# Side-chain swaps in a minibinder against lwe2240

The target is UPF0342 protein lwe2240 from Listeria welshimeri serovar 6b.

Target sequence: MAVNIYDLAHDLDKGIRETPEFLSLQDAYREVNENADAKAKFERFRDVQVTIQEKQMTGQEIDDETVNVAQEVAQEVQENELIVKLMEKEQAMSTIINDLNRIIMTPLQDLYNVSND

Starting binder sequence: NNSSGGSSAQQRLRRKMEVLKKILEILLAELQELRKKAIAQGASEELLQAVEDAIEQAKEAIDQIDQGGPFIHKLQFTALKIYIVVAKAEKALR

Predicted complex (target, then binder):
Amino acid sequence: MAVNIYDLAHDLDKGIRETPEFLSLQDAYREVNENADAKAKFERFRDVQVTIQEKQMTGQEIDDETVNVAQEVAQEVQENELIVKLMEKEQAMSTIINDLNRIIMTPLQDLYNVSND
Amino acid sequence: NNSSGGSSAQQRLRRKMEVLKKILEILLAELQELRKKAIAQGASEELLQAVEDAIEQAKEAIDQIDQGGPFIHKLQFTALKIYIVVAKAEKALR
Repeated sequence: MAVNIYDLAHDLDKGIRETPEFLSLQDAYREVNENADAKAKFERFRDVQVTIQEKQMTGQEIDDETVNVAQEVAQEVQENELIVKLMEKEQAMSTIINDLNRIIMTPLQDLYNVSND
Repeated sequence: NNSSGGSSAQQRLRRKMEVLKKILEILLAELQELRKKAIAQGASEELLQAVEDAIEQAKEAIDQIDQGGPFIHKLQFTALKIYIVVAKAEKALR
């Protein structure tokens, strides 16, 4: 019986969903969305990031109004424990995904005599 | 359904990370010029340190994007803070 690699990949998907890191990330998203103050501040953060992105990509100068809003939003995000927790849990989950990618690549790295810890 | 929803969502995230990397590269170049100006003008140690810290944060964020990862809000927050440092340094050095 040949190995069906995609069955193993679906098992990995299921396993990821059951990790403490994924469950913690889900909880962090829920806590932000269930807290009206945190949710509003997180939405302001996303809005100002889009604005700055557009200005930077189109070469617009940095104007005082945009900077004042950015400063207010940055302070709001930094002081909100739920949003800070969300960003920390995202980073932890990203580390797990990067580790899995590294493991998946080892057969090719072994074939080429390359080691990557 | 002819939609490639999963693949489409992955492409959107990849594009967001590519745009974020470009923004960080623009900000890094601006910071490096601001560092030169700050040194030449004898700017305060506080301003020079803020610019140098932002340079290191930009480089680290770019490296993290190159390593991959689907979760970008920390990196977007870092870029927001760097944008603020650029704005303050430009104003102080003008």

Nothing here is measured; the structures and the outcomes are all computed predictions.

## L80I/I84V

What is the expected effect of L80I/I84V on binding? Essentially none, so the starting design remains the baseline. In the binder's third helix, I80 keeps target F45 and A70 while trading V48 and A74 for Q49 and I52. Binder V84 meets target A70 and Q71 as isoleucine does, suggesting that similar nonpolar side chains can cover this patch.

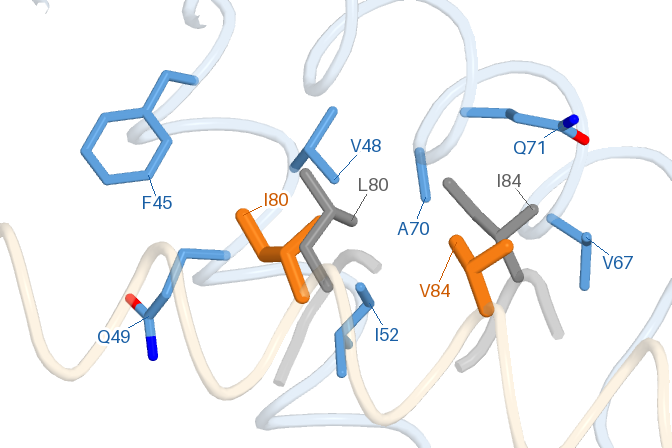
L80I/I84V, with old side chains in gray, new ones in orange, and target residues including F45, I52, A70 and Q71 in blue. Here and below, any dashes link polar atoms that lie close in one sampled model; a bond that most other predictions lack is treated as absent in the text.

## L80Y/A87Y

Does L80Y/A87Y strengthen, weaken or preserve binding? It preserves it, by this estimate, and neither swap is kept. Binder Y80 retains leucine's partners, reaches target Q49 and I52, and hydrogen-bonds to the backbone of A70. Farther along the helix, binder Y87 adds hydrogen bonds to target I62 and D64. There seems to be room for rings, but the new bonds may only replace bonds to water.

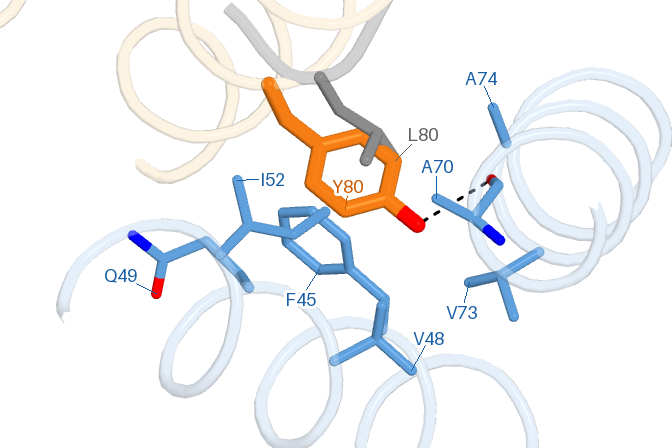
L80Y among target F45, V48, Q49, I52, A70 and A74.

## G69D

Does G69D leave the target bound more firmly? No, about as firmly in the prediction, and the baseline stands. The binder's loop glycine only grazes target S94 and N98, whereas aspartate hydrogen-bonds to S94. The cost of drawing a charged group out of water may cancel that gain.

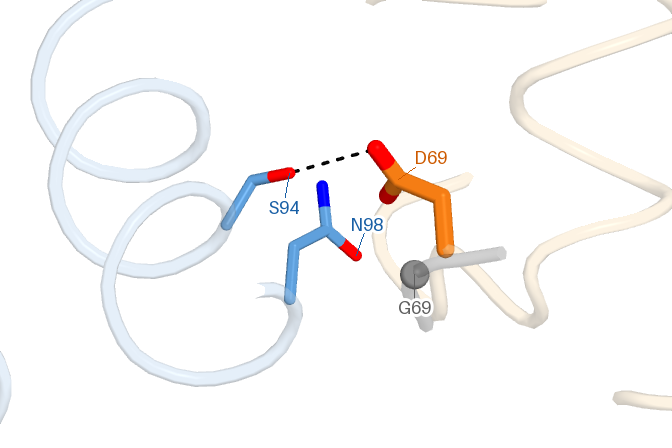
G69D beside target S94 and N98.

## V19F/F77S

Tighter or looser binding after V19F/F77S? Far looser, as predicted here, so both swaps are dropped. F19, in the binder's first helix, keeps target Q53 and adds M57. In the third helix, binder F77 spans target F45, A74, V77 and M87, but serine reaches only F45 and M87. Removing a ring from this hydrophobic pocket is the likelier cause, though neither swap is tested alone.

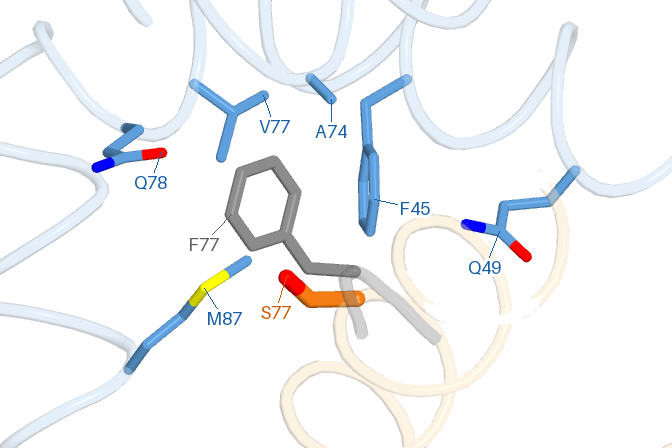
F77S with target F45, A74, V77 and M87.

## G69H/V86Q

Is binding impaired by G69H/V86Q? No, it is predicted to be preserved, and the baseline is unchanged. In the binder's loop, H69 hydrogen-bonds to target S94 and rests against N98. In its third helix, Q86 gives up valine's contact with target I62. The effects may offset each other, or both may be small.

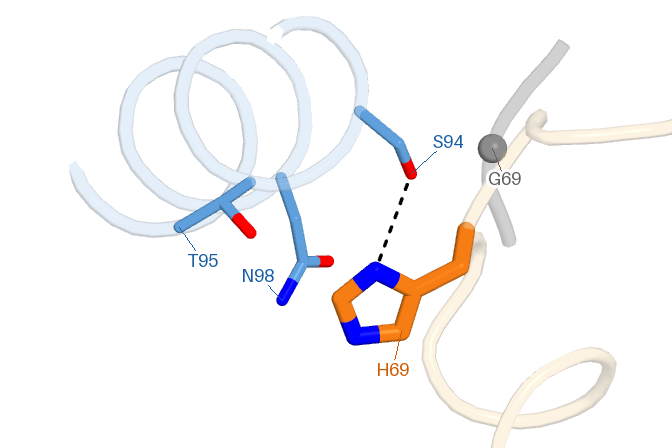
G69H near target S94, T95 and N98.

## F71I/I84M

So if we introduce F71I/I84M, does binding go down? Yes, predicted binding drops, and the variant is set aside. Binder loop residue 71 adds target Q91 to E90 and S94, while binder M84 adds target A74 to A70 and Q71. However, binder Y83 loses target Q56, and binder V86 and A87 lose target I62. Perhaps the new shapes unseat the far end of the third helix.

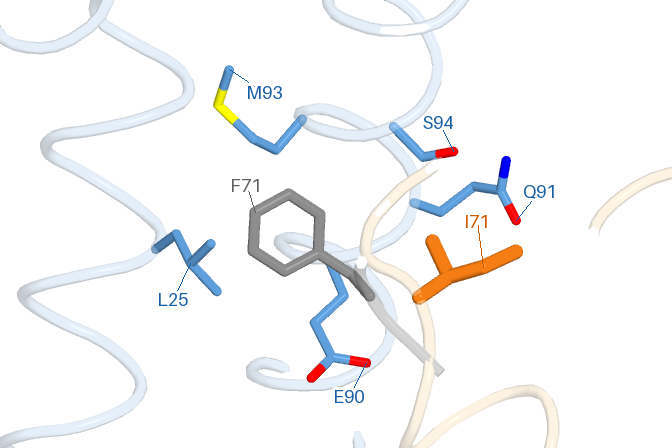
F71I with target E90, Q91, M93 and S94.

## E60Q

What should we expect E60Q to do to binding? No real effect is predicted, so glutamate stays. This position in the binder's second helix makes no lasting contact with the target as either residue, which probably explains why removing its charge matters little.

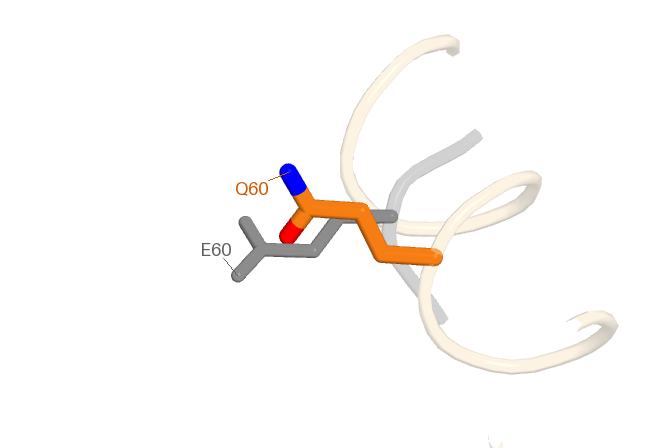
E60Q, with no target residue near enough to draw.

## F71A/K88N

What is your best estimate for F71A/K88N: stronger, weaker or unchanged binding? Stronger, by the computed estimate, and this variant becomes the baseline. Binder A71 touches target E90 and Q91 in place of E90 and S94. In the third helix, binder N88 hydrogen-bonds to target Q71, which lysine hardly reaches. Binder K74 also gains target M87 and E90. A smaller loop residue may let the chains settle together, but either swap could be responsible.

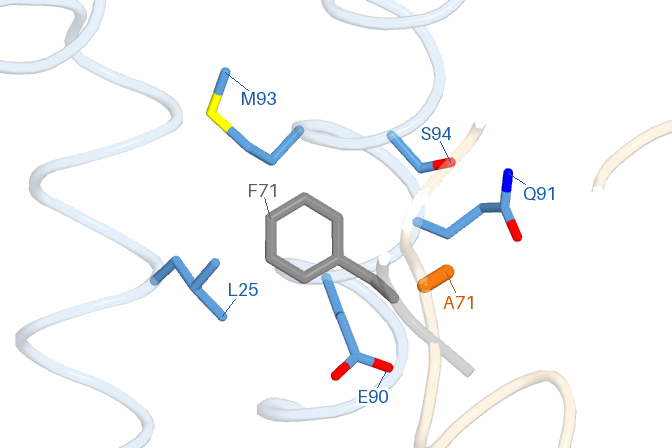
F71A with target E90, Q91, M93 and S94.

## E30Q/E90M

Is the target held more firmly after the binder swaps E30Q/E90M? Yes, more firmly in the prediction, and both are carried forward. Neither glutamate has a stable partner on the target. Now Q30, in the binder's first helix, brushes target Q56, and M90, in its third, lies against target I62. The benefit could come from nonpolar contact or from shedding negative charge near an acidic target.

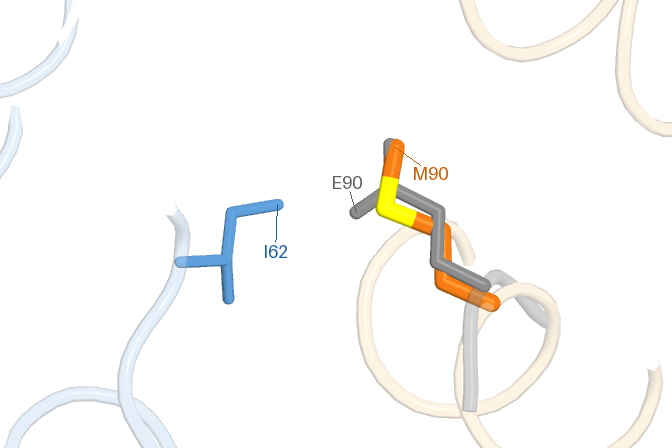
Binder E90M beside target I62.

## K22F/M90V

Does K22F/M90V make binding tighter or looser? Neither, really, as modelled, so the baseline holds. F22, in the binder's first helix, leans on target M57 just as lysine does, while binder V90 loses target I62. This hints that methionine's contact is not the whole explanation for the previous gain.

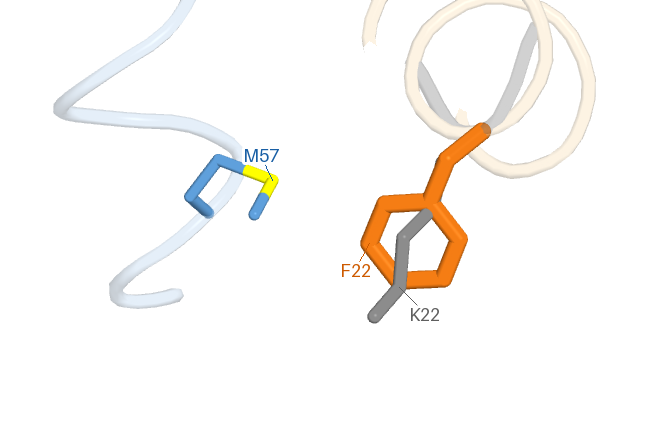
K22F beside target M57.

## V19K/G69A

Does V19K/G69A impair binding? No, predicted binding is preserved, though neither swap is adopted. Binder K19 leaves target Q53 and only skims M57. Binder A69 keeps the backbone hydrogen bond to target N98, adds one to S94 and touches I97, but its neighbor P70 loses S94 and I97. The loop appears merely to redistribute its contacts.

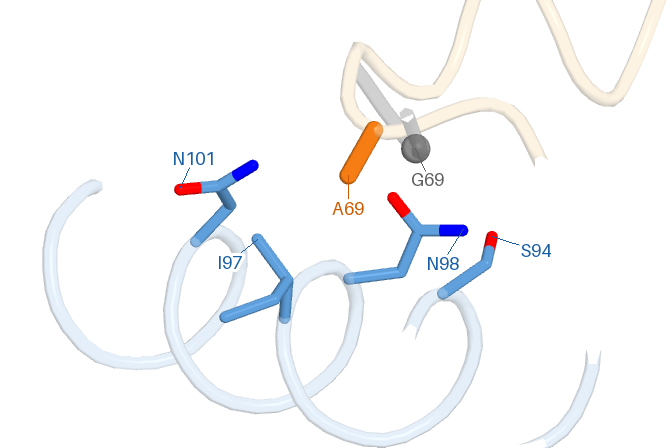
G69A with target S94, I97, N98 and N101.

## A87G

If we make A87G, does binding fall? No, it is expected to hold steady, and alanine remains in the baseline. Its methyl group sits against target V67, while glycine makes only glancing contact with V67 and I62. This small contact near the end of the binder's third helix seems dispensable.

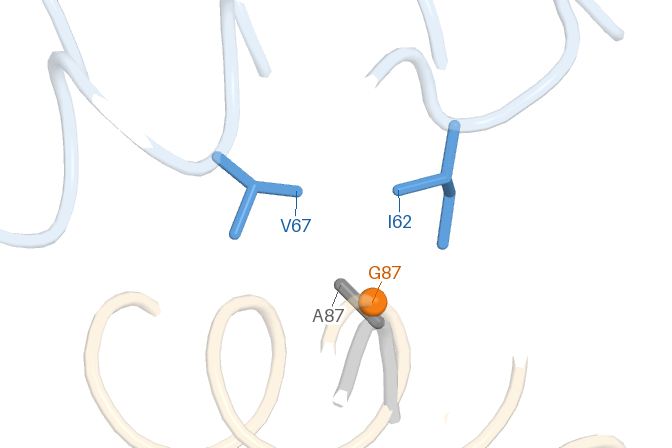
A87G near target I62 and V67.

## G68T/H73S

In short, what does G68T/H73S do to binding? It is expected to diminish it, so the variant is discarded. In the binder's loop, T68 engages target I97, N98 and N101 more closely than glycine does. At the start of the third helix, binder S73 keeps target F42 and E90 but loses histidine's hydrogen bond to Y29 and its contact with F45. The missing ring is a plausible cause, although replacing a flexible glycine could also strain the loop.

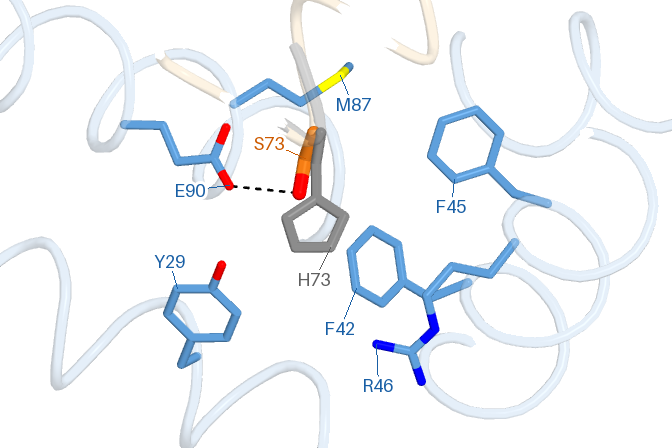
H73S among target Y29, F42, F45 and E90.

## P70S/I84V

Would you estimate that P70S/I84V strengthens, weakens or preserves binding? It preserves it, by this prediction, leaving the baseline as it is. Binder S70 exchanges proline's packing against target S94 and I97 for a backbone hydrogen bond to S94. Binder V84 again keeps target A70 and Q71, so the shorter side chain seems sufficient.

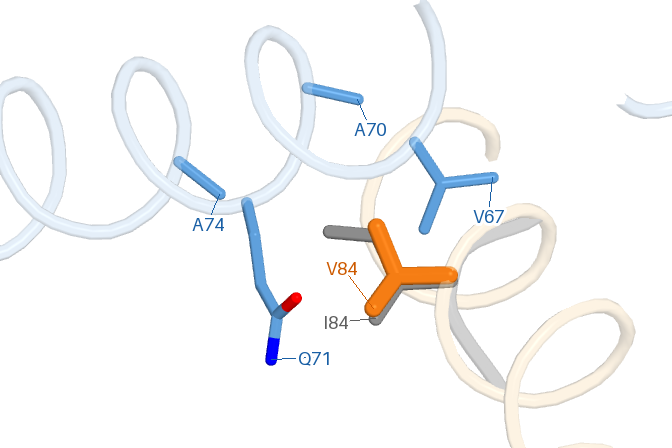
I84V with target V67, A70, Q71 and A74.

## I23Q

Does I23Q leave the target bound more firmly than the baseline does? Yes, more firmly as modelled, and the swap is kept. In the binder's first helix, isoleucine lies against target Q53, Q56 and M57. Glutamine still packs against target Q53 and hydrogen-bonds to Q49, Q53 and Q56. An amide both donates and accepts hydrogen bonds, which probably suits this glutamine cluster better than a hydrocarbon does.

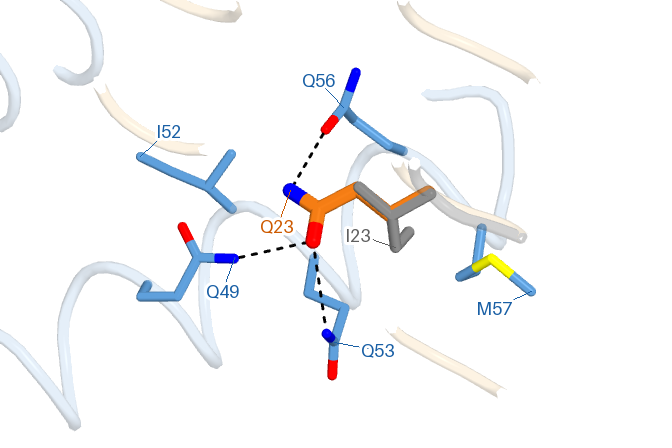
I23Q among target Q49, Q53, Q56 and M57.

## What does this target want from a binder?

The best design overall carries I23Q/E30Q/F71A/K88N/E90M. It is predicted to bind far better than the start, with a confidently modelled interface.

Final binder sequence: NNSSGGSSAQQRLRRKMEVLKKQLEILLAQLQELRKKAIAQGASEELLQAVEDAIEQAKEAIDQIDQGGPAIHKLQFTALKIYIVVANAMKALR

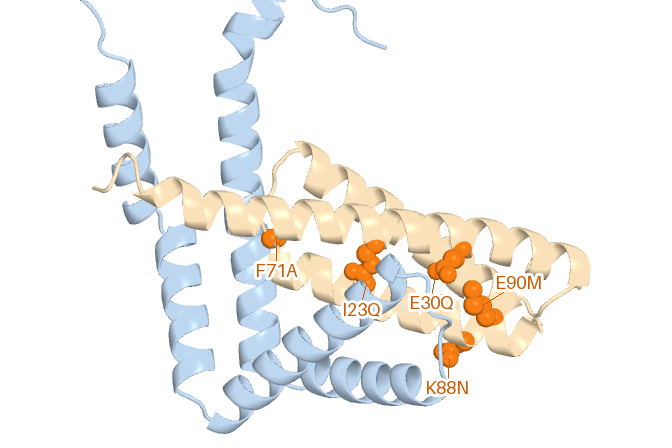
The final complex, with the target in pale blue, the binder in pale orange and side chains that differ from the start as orange spheres.

The predictions favor a hydrophobic face on the binder's third helix. Aromatic F77 fills the pocket around target F45, V77 and M87, and binder L80, Y83 and I84 extend the packing toward target A70 and I62. Binder position 80 tolerates isoleucine or tyrosine, and 84 tolerates valine. Binder H73 supplies a polar ring that hydrogen-bonds to target Y29 and E90.

Around that core, they favor an amide at binder position 23, facing the target's glutamines, the only gain traced to a single swap. They also favor small A71 together with polar N88, and uncharged Q30 together with M90.

They disfavor the variants that shrink binder F77 or H73 to serine, as well as F71I/I84M, although each of these verdicts rests on paired swaps. Extra hydrogen bonds at binder positions 69, 80 and 87 bring no clear predicted benefit, so a new contact does not by itself make a better design.